# Redesigning a minibinder against a Pseudomonas aeruginosa DSBA-like thioredoxin domain-containing protein

Target sequence: MSIVPGVVHSLYGDAKARWTINEYADLECPFCKLYTPRLKRWVDSHPDVNLVWRHLPLQMHGEAARHQARLVECAGIQGGAKAFWSAIDAIFAQSTGNGGGLPGGTLDFPELDQARLEKCAKDMDLVDQLIKTNIGKRPANSPSERQL

Starting minibinder: QPRELPFRPLNPDEDTPFDLRPPSSIIIIFMNDGVMIRNSRNPRVVSRDGDLFDVLEEFLEEDR

Backbone model:
Amino acid sequence: MSIVPGVVHSLYGDAKARWTINEYADLECPFCKLYTPRLKRWVDSHPDVNLVWRHLPLQMHGEAARHQARLVECAGIQGGAKAFWSAIDAIFAQSTGNGGGLPGGTLDFPELDQARLEKCAKDMDLVDQLIKTNIGKRPANSPSERQL
Amino acid sequence: QPRELPFRPLNPDEDTPFDLRPPSSIIIIFMNDGVMIRNSRNPRVVSRDGDLFDVLEEFLEEDR
């Protein structure tokens, strides 16, 4: 399964909007938790703007942030953009933050098949590739040169 | 080790992905000690709630 830049599930709002806000965010970051609901409300009141989530788990937040990024992607695979954004909201509500992670190590997310979600999050190498692309380690000069 | 690359602190000048540069793209990067916001022309650093949305409105005005 291929994931391309601007993964369809990560879109909030109207796909035909003139402007796109690319939110580079970490699910363990207190600023992301504070601003994301406000940004969604702002976008809701601006029909010319949509919002794309780009995973940027910070090194200081360790595996907790990376695991959560995988959970969000896996939620999107199972339930589309609605599940993708609902998983973000659920993680912000349930996580300790600042690298402390989810209590008990699992997300309570009854909208989806919980076992399938966790299995997907364990096996998902593609999120690691998206994370590397987002931090600009080696951005492609053209789409065909993205890997080298 | 394809997955064990260490993450480094963000540098707005180096870490903005090139393939996200259409004229109508706005980039927000949340850092642990602040927020960077930019369009294709100007980066800004915002540490307060109200400044972020004021900058967003300003960017929309500049493109009219």

All structures and binding outcomes here came from computational prediction, and none was measured in an experiment.

## Round 1: I27->V/D49->P/L60->I

Together, I27->V, D49->P and L60->I gave a predicted gain over the starting design. In the binder's first strand, V27 still lay against target Y24. In the binder's helix, P49 rested on target Y35, which D49 had only grazed, and I60 kept target W19 and W42 but lost V49. The binder moved, and its I26 added a backbone hydrogen bond to target N22. Proline's nonpolar ring may have suited the tyrosine better than a carboxylate did. All three replacements were carried forward.

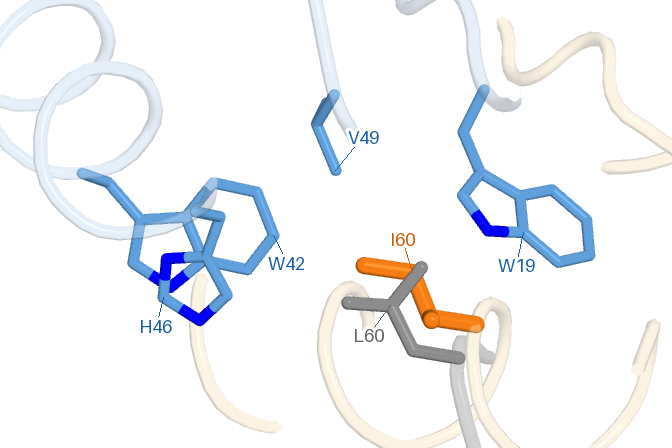
L60->I near target W19, W42, H46 and V49, with the old side chain gray, the new one orange and target residues blue. Throughout, dashed lines are the polar contacts of just the one model drawn; the text follows the consensus of the predictions, so the two can differ.

## Round 2: S24->L/S25->L/I60->F

Predicted binding was weaker with S24->L, S25->L and I60->F, and the variant could not be placed reliably on the target. Binder S24, just before the first strand, had hydrogen-bonded to the backbone of target R18, and S25 to target N22. Leucine has no hydroxyl for such bonds. Phenylalanine may also have been too bulky where I60 had met target W19 and W42.

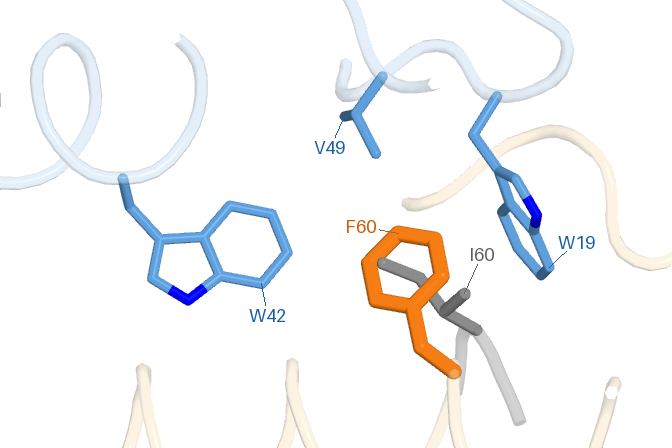
I60->F with target W19, W42 and V49.

## Round 3: P23->R/F53->A/L56->F

The replacements P23->R, F53->A and L56->F caused a large predicted loss, leaving no dependable model of the complex. The binder's loop residue P23 had only brushed target W19. In its helix, however, F53 had covered target R38, L39 and W42, and L56 had touched I21 and W42. Shrinking one hydrophobic side chain while enlarging the other probably spoiled the fit.

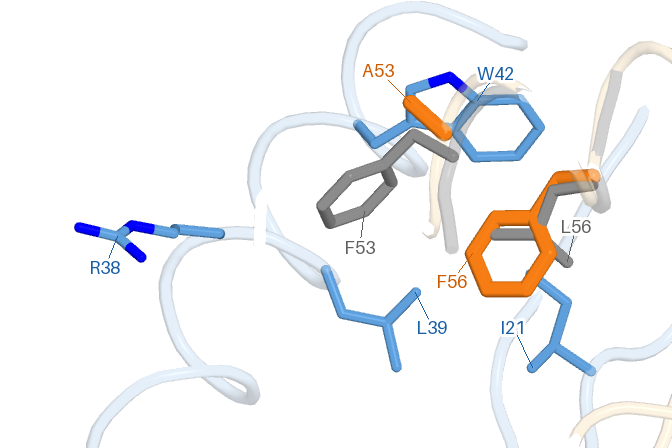
L56->F and F53->A with target I21, R38, L39 and W42.

## Round 4: L52->R/L56->D/E57->N

With L52->R, L56->D and E57->N, all in the binder's helix, predicted affinity decreased sharply. The variant's position on the target was uncertain. L52 had been marginal to target Y35, but aspartate at 56 put a charge where leucine had met target I21 and W42, a likely cost. The shorter N57 may also have fallen short of target W42 and H46, both hydrogen-bond partners of E57.

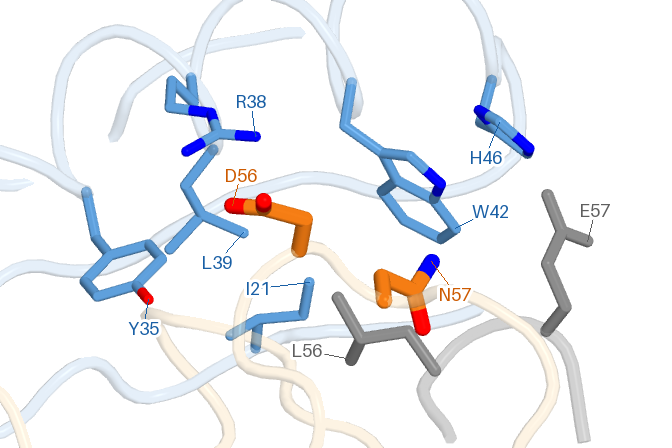
E57->N and L56->D, with the variant laid onto the earlier design's pose, near target I21, Y35, R38, L39, W42 and H46.

## Round 5: I28->G/P49->V/L56->Y

Combining I28->G, P49->V and L56->Y was predicted to weaken binding greatly, and no trustworthy arrangement emerged. Binder I28 had paired its backbone with target N22 and Y24 while its side chain met I21 and L39. Glycine removed that side chain and tends to destabilize strands. The variant also gave up the proline beside target Y35 and put a larger, partly polar ring at hydrophobic position 56, so the cause remained open.

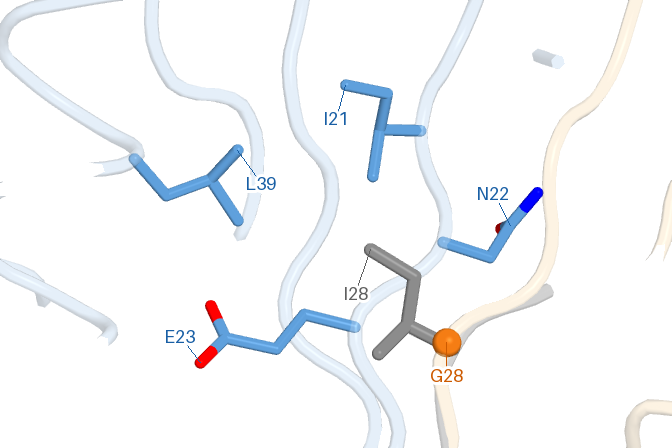
I28->G with target I21, N22, E23 and L39.

## Round 6: E14->T/I28->L/F53->N

A predicted loss followed E14->T, I28->L and F53->N, with the binding geometry unresolved. The binder's loop residue E14 had made no lasting contact. Leucine at 28 stayed hydrophobic but lacked isoleucine's strand-favoring beta branch, while asparagine at 53 offered far less nonpolar surface to target L39 and W42. Either could have contributed.

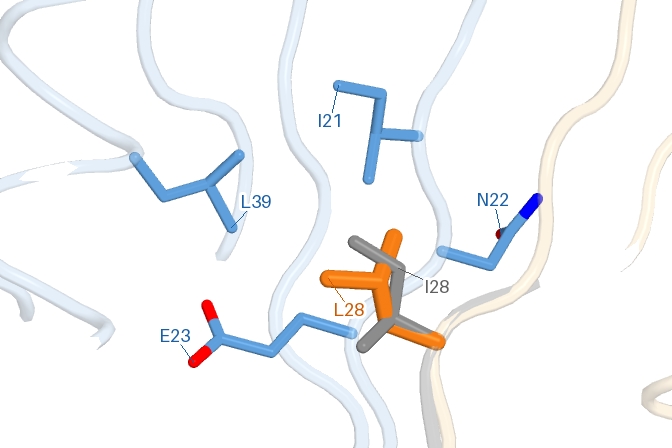
I28->L with target I21, N22, E23 and L39.

## Round 7: I26->V/D33->N/P49->A

Predicted affinity decreased with I26->V, D33->N and P49->A. In a shifted complex, binder V26 kept its strand pairing with target T20 and N22 and its contact with I21, but lost the extra hydrogen bond to N22. Loop residue N33, like D33, only skimmed target F31. A49 still touched target Y35 and added a backbone hydrogen bond to it. These small differences did not clearly explain the result.

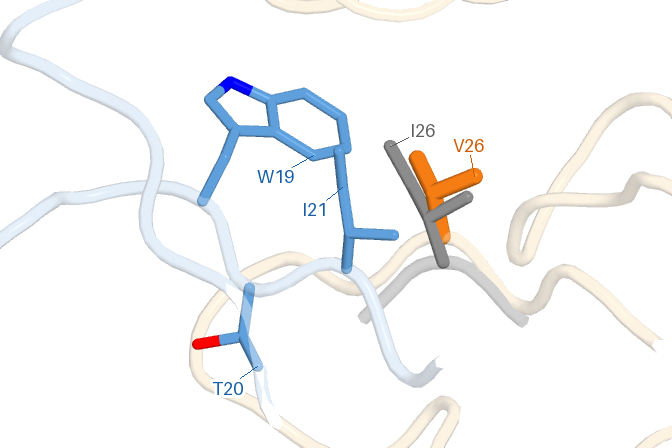
I26->V with target W19, T20 and I21.

## Round 8: D13->E/E14->S/F53->N

The set D13->E, E14->S and F53->N was predicted to weaken binding. Binder loop positions 13 and 14 had no stable contacts before or after. N53 retained target W42 but lost R38 and L39, suggesting that a small amide could not replace the phenyl ring. The binder resettled and picked up other contacts, including its F30 with target A25, while its I26 lost the extra bond to target N22.

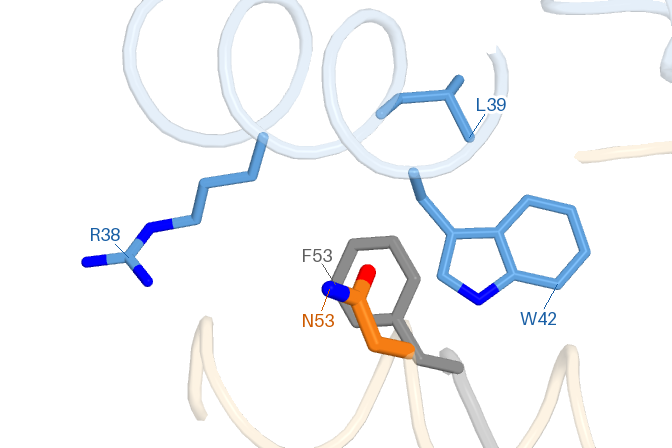
F53->N with target R38, L39 and W42.

## Round 9: S24->G/F30->I/D63->N

S24->G, F30->I and D63->N led to weaker predicted binding. Binder G24 kept its backbone pairing with target T20 but lost serine's bond to R18 and contact with W19. I30 reached the same target residues as F30 had (E23, Y24, F31, C32 and Y35), and N63, at the helix end, gained a backbone bond to target R18. Binder I60 slipped off target W42. As in round 2, removing the serine may have mattered.

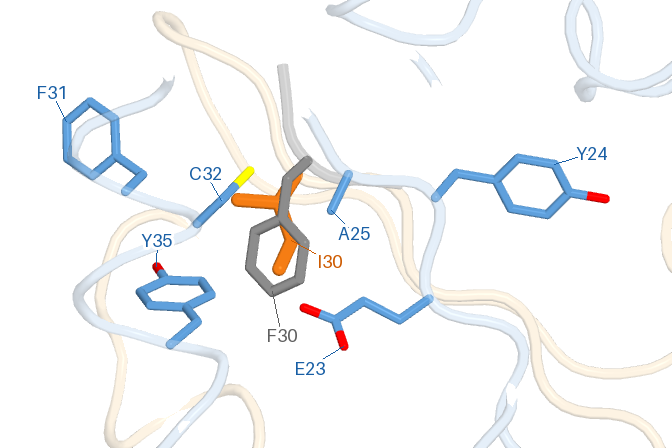
F30->I with target E23, Y24, A25, F31, C32 and Y35.

## Round 10: R8->S/P9->T/V27->W

Predicted binding was much stronger with R8->S, P9->T and V27->W. Binder V27 had touched only target Y24, whereas the broad indole of W27 spanned N22, Y24 and P139. In the binder's long N-terminal loop, S8 lightly touched target R54 and N134, where R8 had held nothing, and T9, like P9, had no persistent partner.

The complex rearranged. Binder P6 met target L130, and binder E14 and D15 formed salt bridges with target R54 and K137, respectively. Binder F30 lost its backbone bond to target Y24, and binder N32 left target M60. Tryptophan plausibly filled space that valine could not, but removing a positive charge and a rigid proline may also have helped the loop settle. This variant became the best design so far.

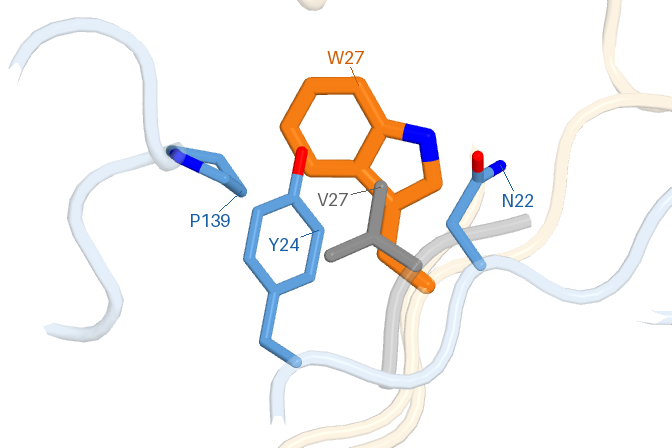
V27->W with target N22, Y24 and P139.

## Round 11: T16->D/W27->V/M31->L

Introducing T16->D, W27->V and M31->L produced a predicted loss. Binder V27 again reached only target Y24. Loop position 16 stayed unengaged, and L31, at the strand's end, made only faint contacts, as M31 had. Binder F30 and N32 regained their earlier contacts, but both loop salt bridges and the contact of binder P6 with target L130 disappeared. Since S8 and T9 were still present, this pointed toward a role for tryptophan, without isolating it.

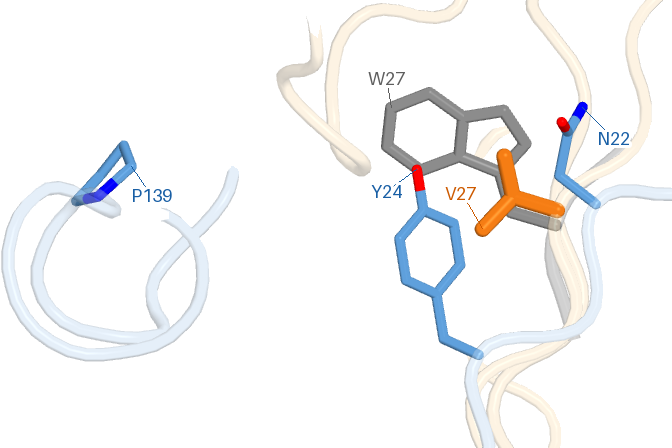
W27->V with target N22, Y24 and P139.

## Round 12: S8->G/L52->F/L56->F

Predicted affinity fell steeply with S8->G, L52->F and L56->F. The binder's helix actually touched more of the target: F52 settled against Y35, and F56 added L39 to I21 and W42. However, G8 lost serine's light contacts, binder P6 left target L130, and binder D15 parted from target K137. The larger rings may have displaced the binder, or glycine may have loosened its loop.

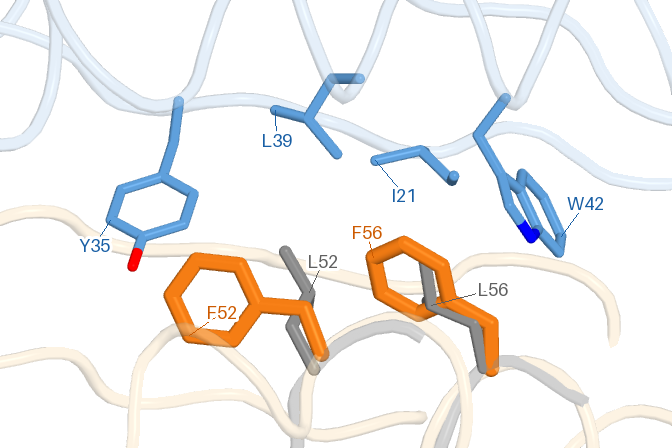
L56->F and L52->F with target I21, Y35, L39 and W42.

## Round 13: T16->D/W27->V/D63->N

A large predicted loss came with T16->D, W27->V and D63->N. Binder V27 lost target N22 and P139, and D16 only grazed target K137. The loop traded its salt bridges and L130 contact for contacts through binder P12 and P17. Neutral N63 lost aspartate's salt bridge to target R18 and hydrogen bond to W19. That could explain the larger loss than in round 11, although the two variants also differed at position 31.

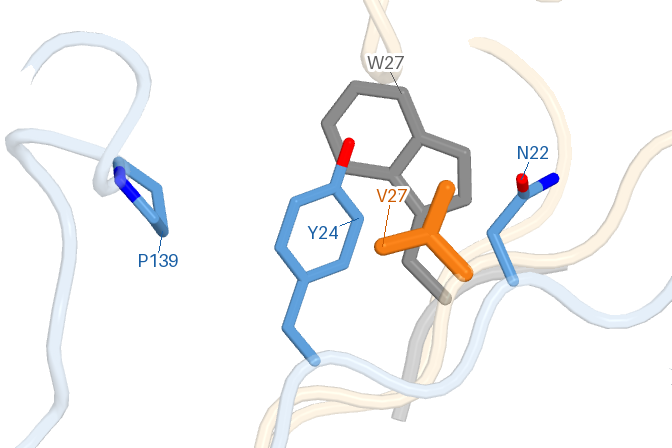
W27->V with target N22, Y24 and P139.

## Round 14: R3->D/T9->Q/F53->M

The replacements R3->D, T9->Q and F53->M were predicted to weaken binding. Binder D3 lost arginine's slight contact with target I3, V4 and P5, Q9 remained unengaged, and binder P6 left target L130. M53 reached target R38, L39 and W42 just as F53 had. A flexible methionine may have fitted less snugly than a ring, but the contacts did not establish this.

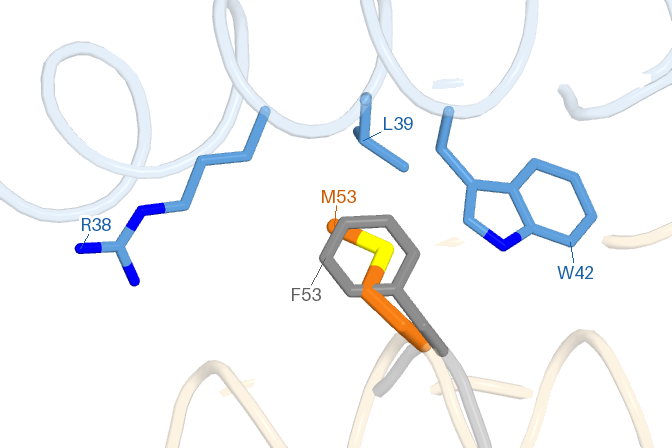
F53->M with target R38, L39 and W42.

## Round 15: E4->R/T9->V/D13->N

Predicted binding was far weaker after E4->R, T9->V and D13->N, all in the binder's N-terminal loop. R4 lost glutamate's contact with target I3, while positions 9 and 13 had no consistent partners before or after. Both loop salt bridges and the L130 contact vanished even with W27 present. A more positive loop may have been less attracted to target R54 and K137.

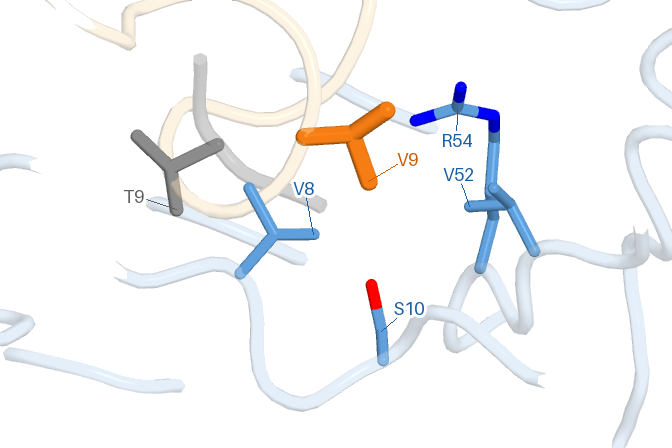
T9->V, with the old binder laid onto the new pose, near target V8, S10, V52 and R54.

## Round 16: F7->W/F18->M/E57->P

F7->W, F18->M and E57->P brought a large predicted loss. In the binder's loop, W7 brushed target N134 instead of V7, V8 and S10, and M18 lost a faint contact with target P139. P57 gave up glutamate's contact with target W42 and hydrogen bond to H46, and a mid-helix proline probably distorted the backbone. The loop's salt bridges and L130 contact were lost again.

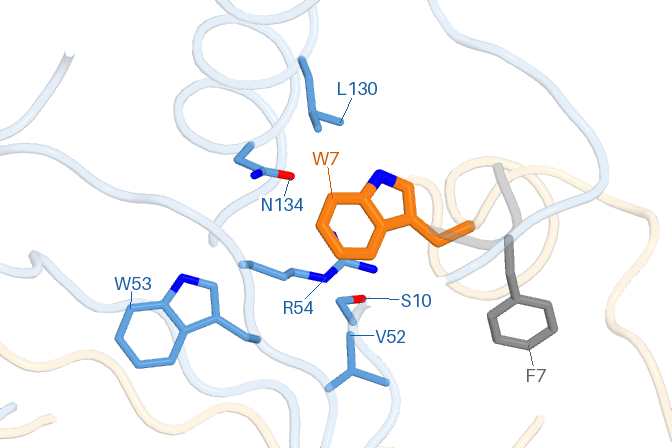
F7->W, with the old binder laid onto the new pose, near target S10, V52, W53, R54, L130 and N134.

## The final design

The round 10 variant was the best overall, with a confidently modelled interface and much stronger predicted binding than the start. It carried R8->S, P9->T, I27->W, D49->P and L60->I.

Final sequence: QPRELPFSTLNPDEDTPFDLRPPSSIWIIFMNDGVMIRNSRNPRVVSRPGDLFDVLEEFIEEDR

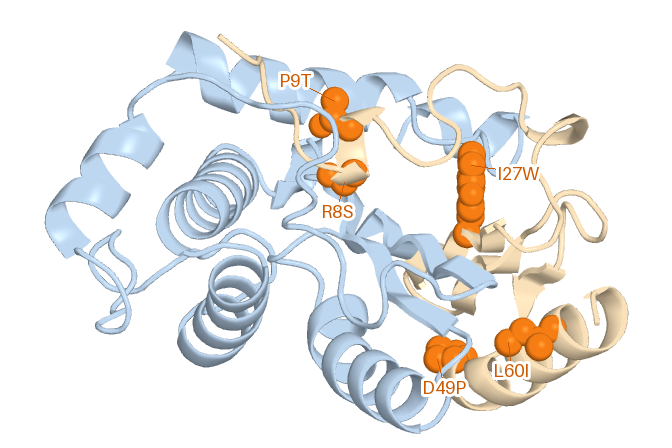
The final complex, with the target pale blue, the binder pale orange and side chains that differ from the start as orange spheres.

## What this target wants from a binder

Every round changed three residues, so these preferences are inferences. The predictions favored a binder strand paired with target T20, N22 and Y24. Serines at binder positions 24 and 25 supplied polar contacts, W27 covered target Y24 and P139, I28 met target I21 and L39, and F30 lay against target F31 and Y35.

On the binder's helix, they favored P49 beside target Y35 and hydrophobic F53, L56 and I60 around target W42. Acidic side chains bordered this patch, with binder E57 reaching target H46 and D63 reaching target R18. The binder's loop did best with E14 and D15 paired to target R54 and K137.

Variants fared worse in the predictions when they shrank binder positions 27, 28 or 53, put a charge or an aromatic ring at 56, placed proline mid-helix, or made the loop more positive. Extra helix contacts or a restored backbone bond did not compensate when the loop lost its hold.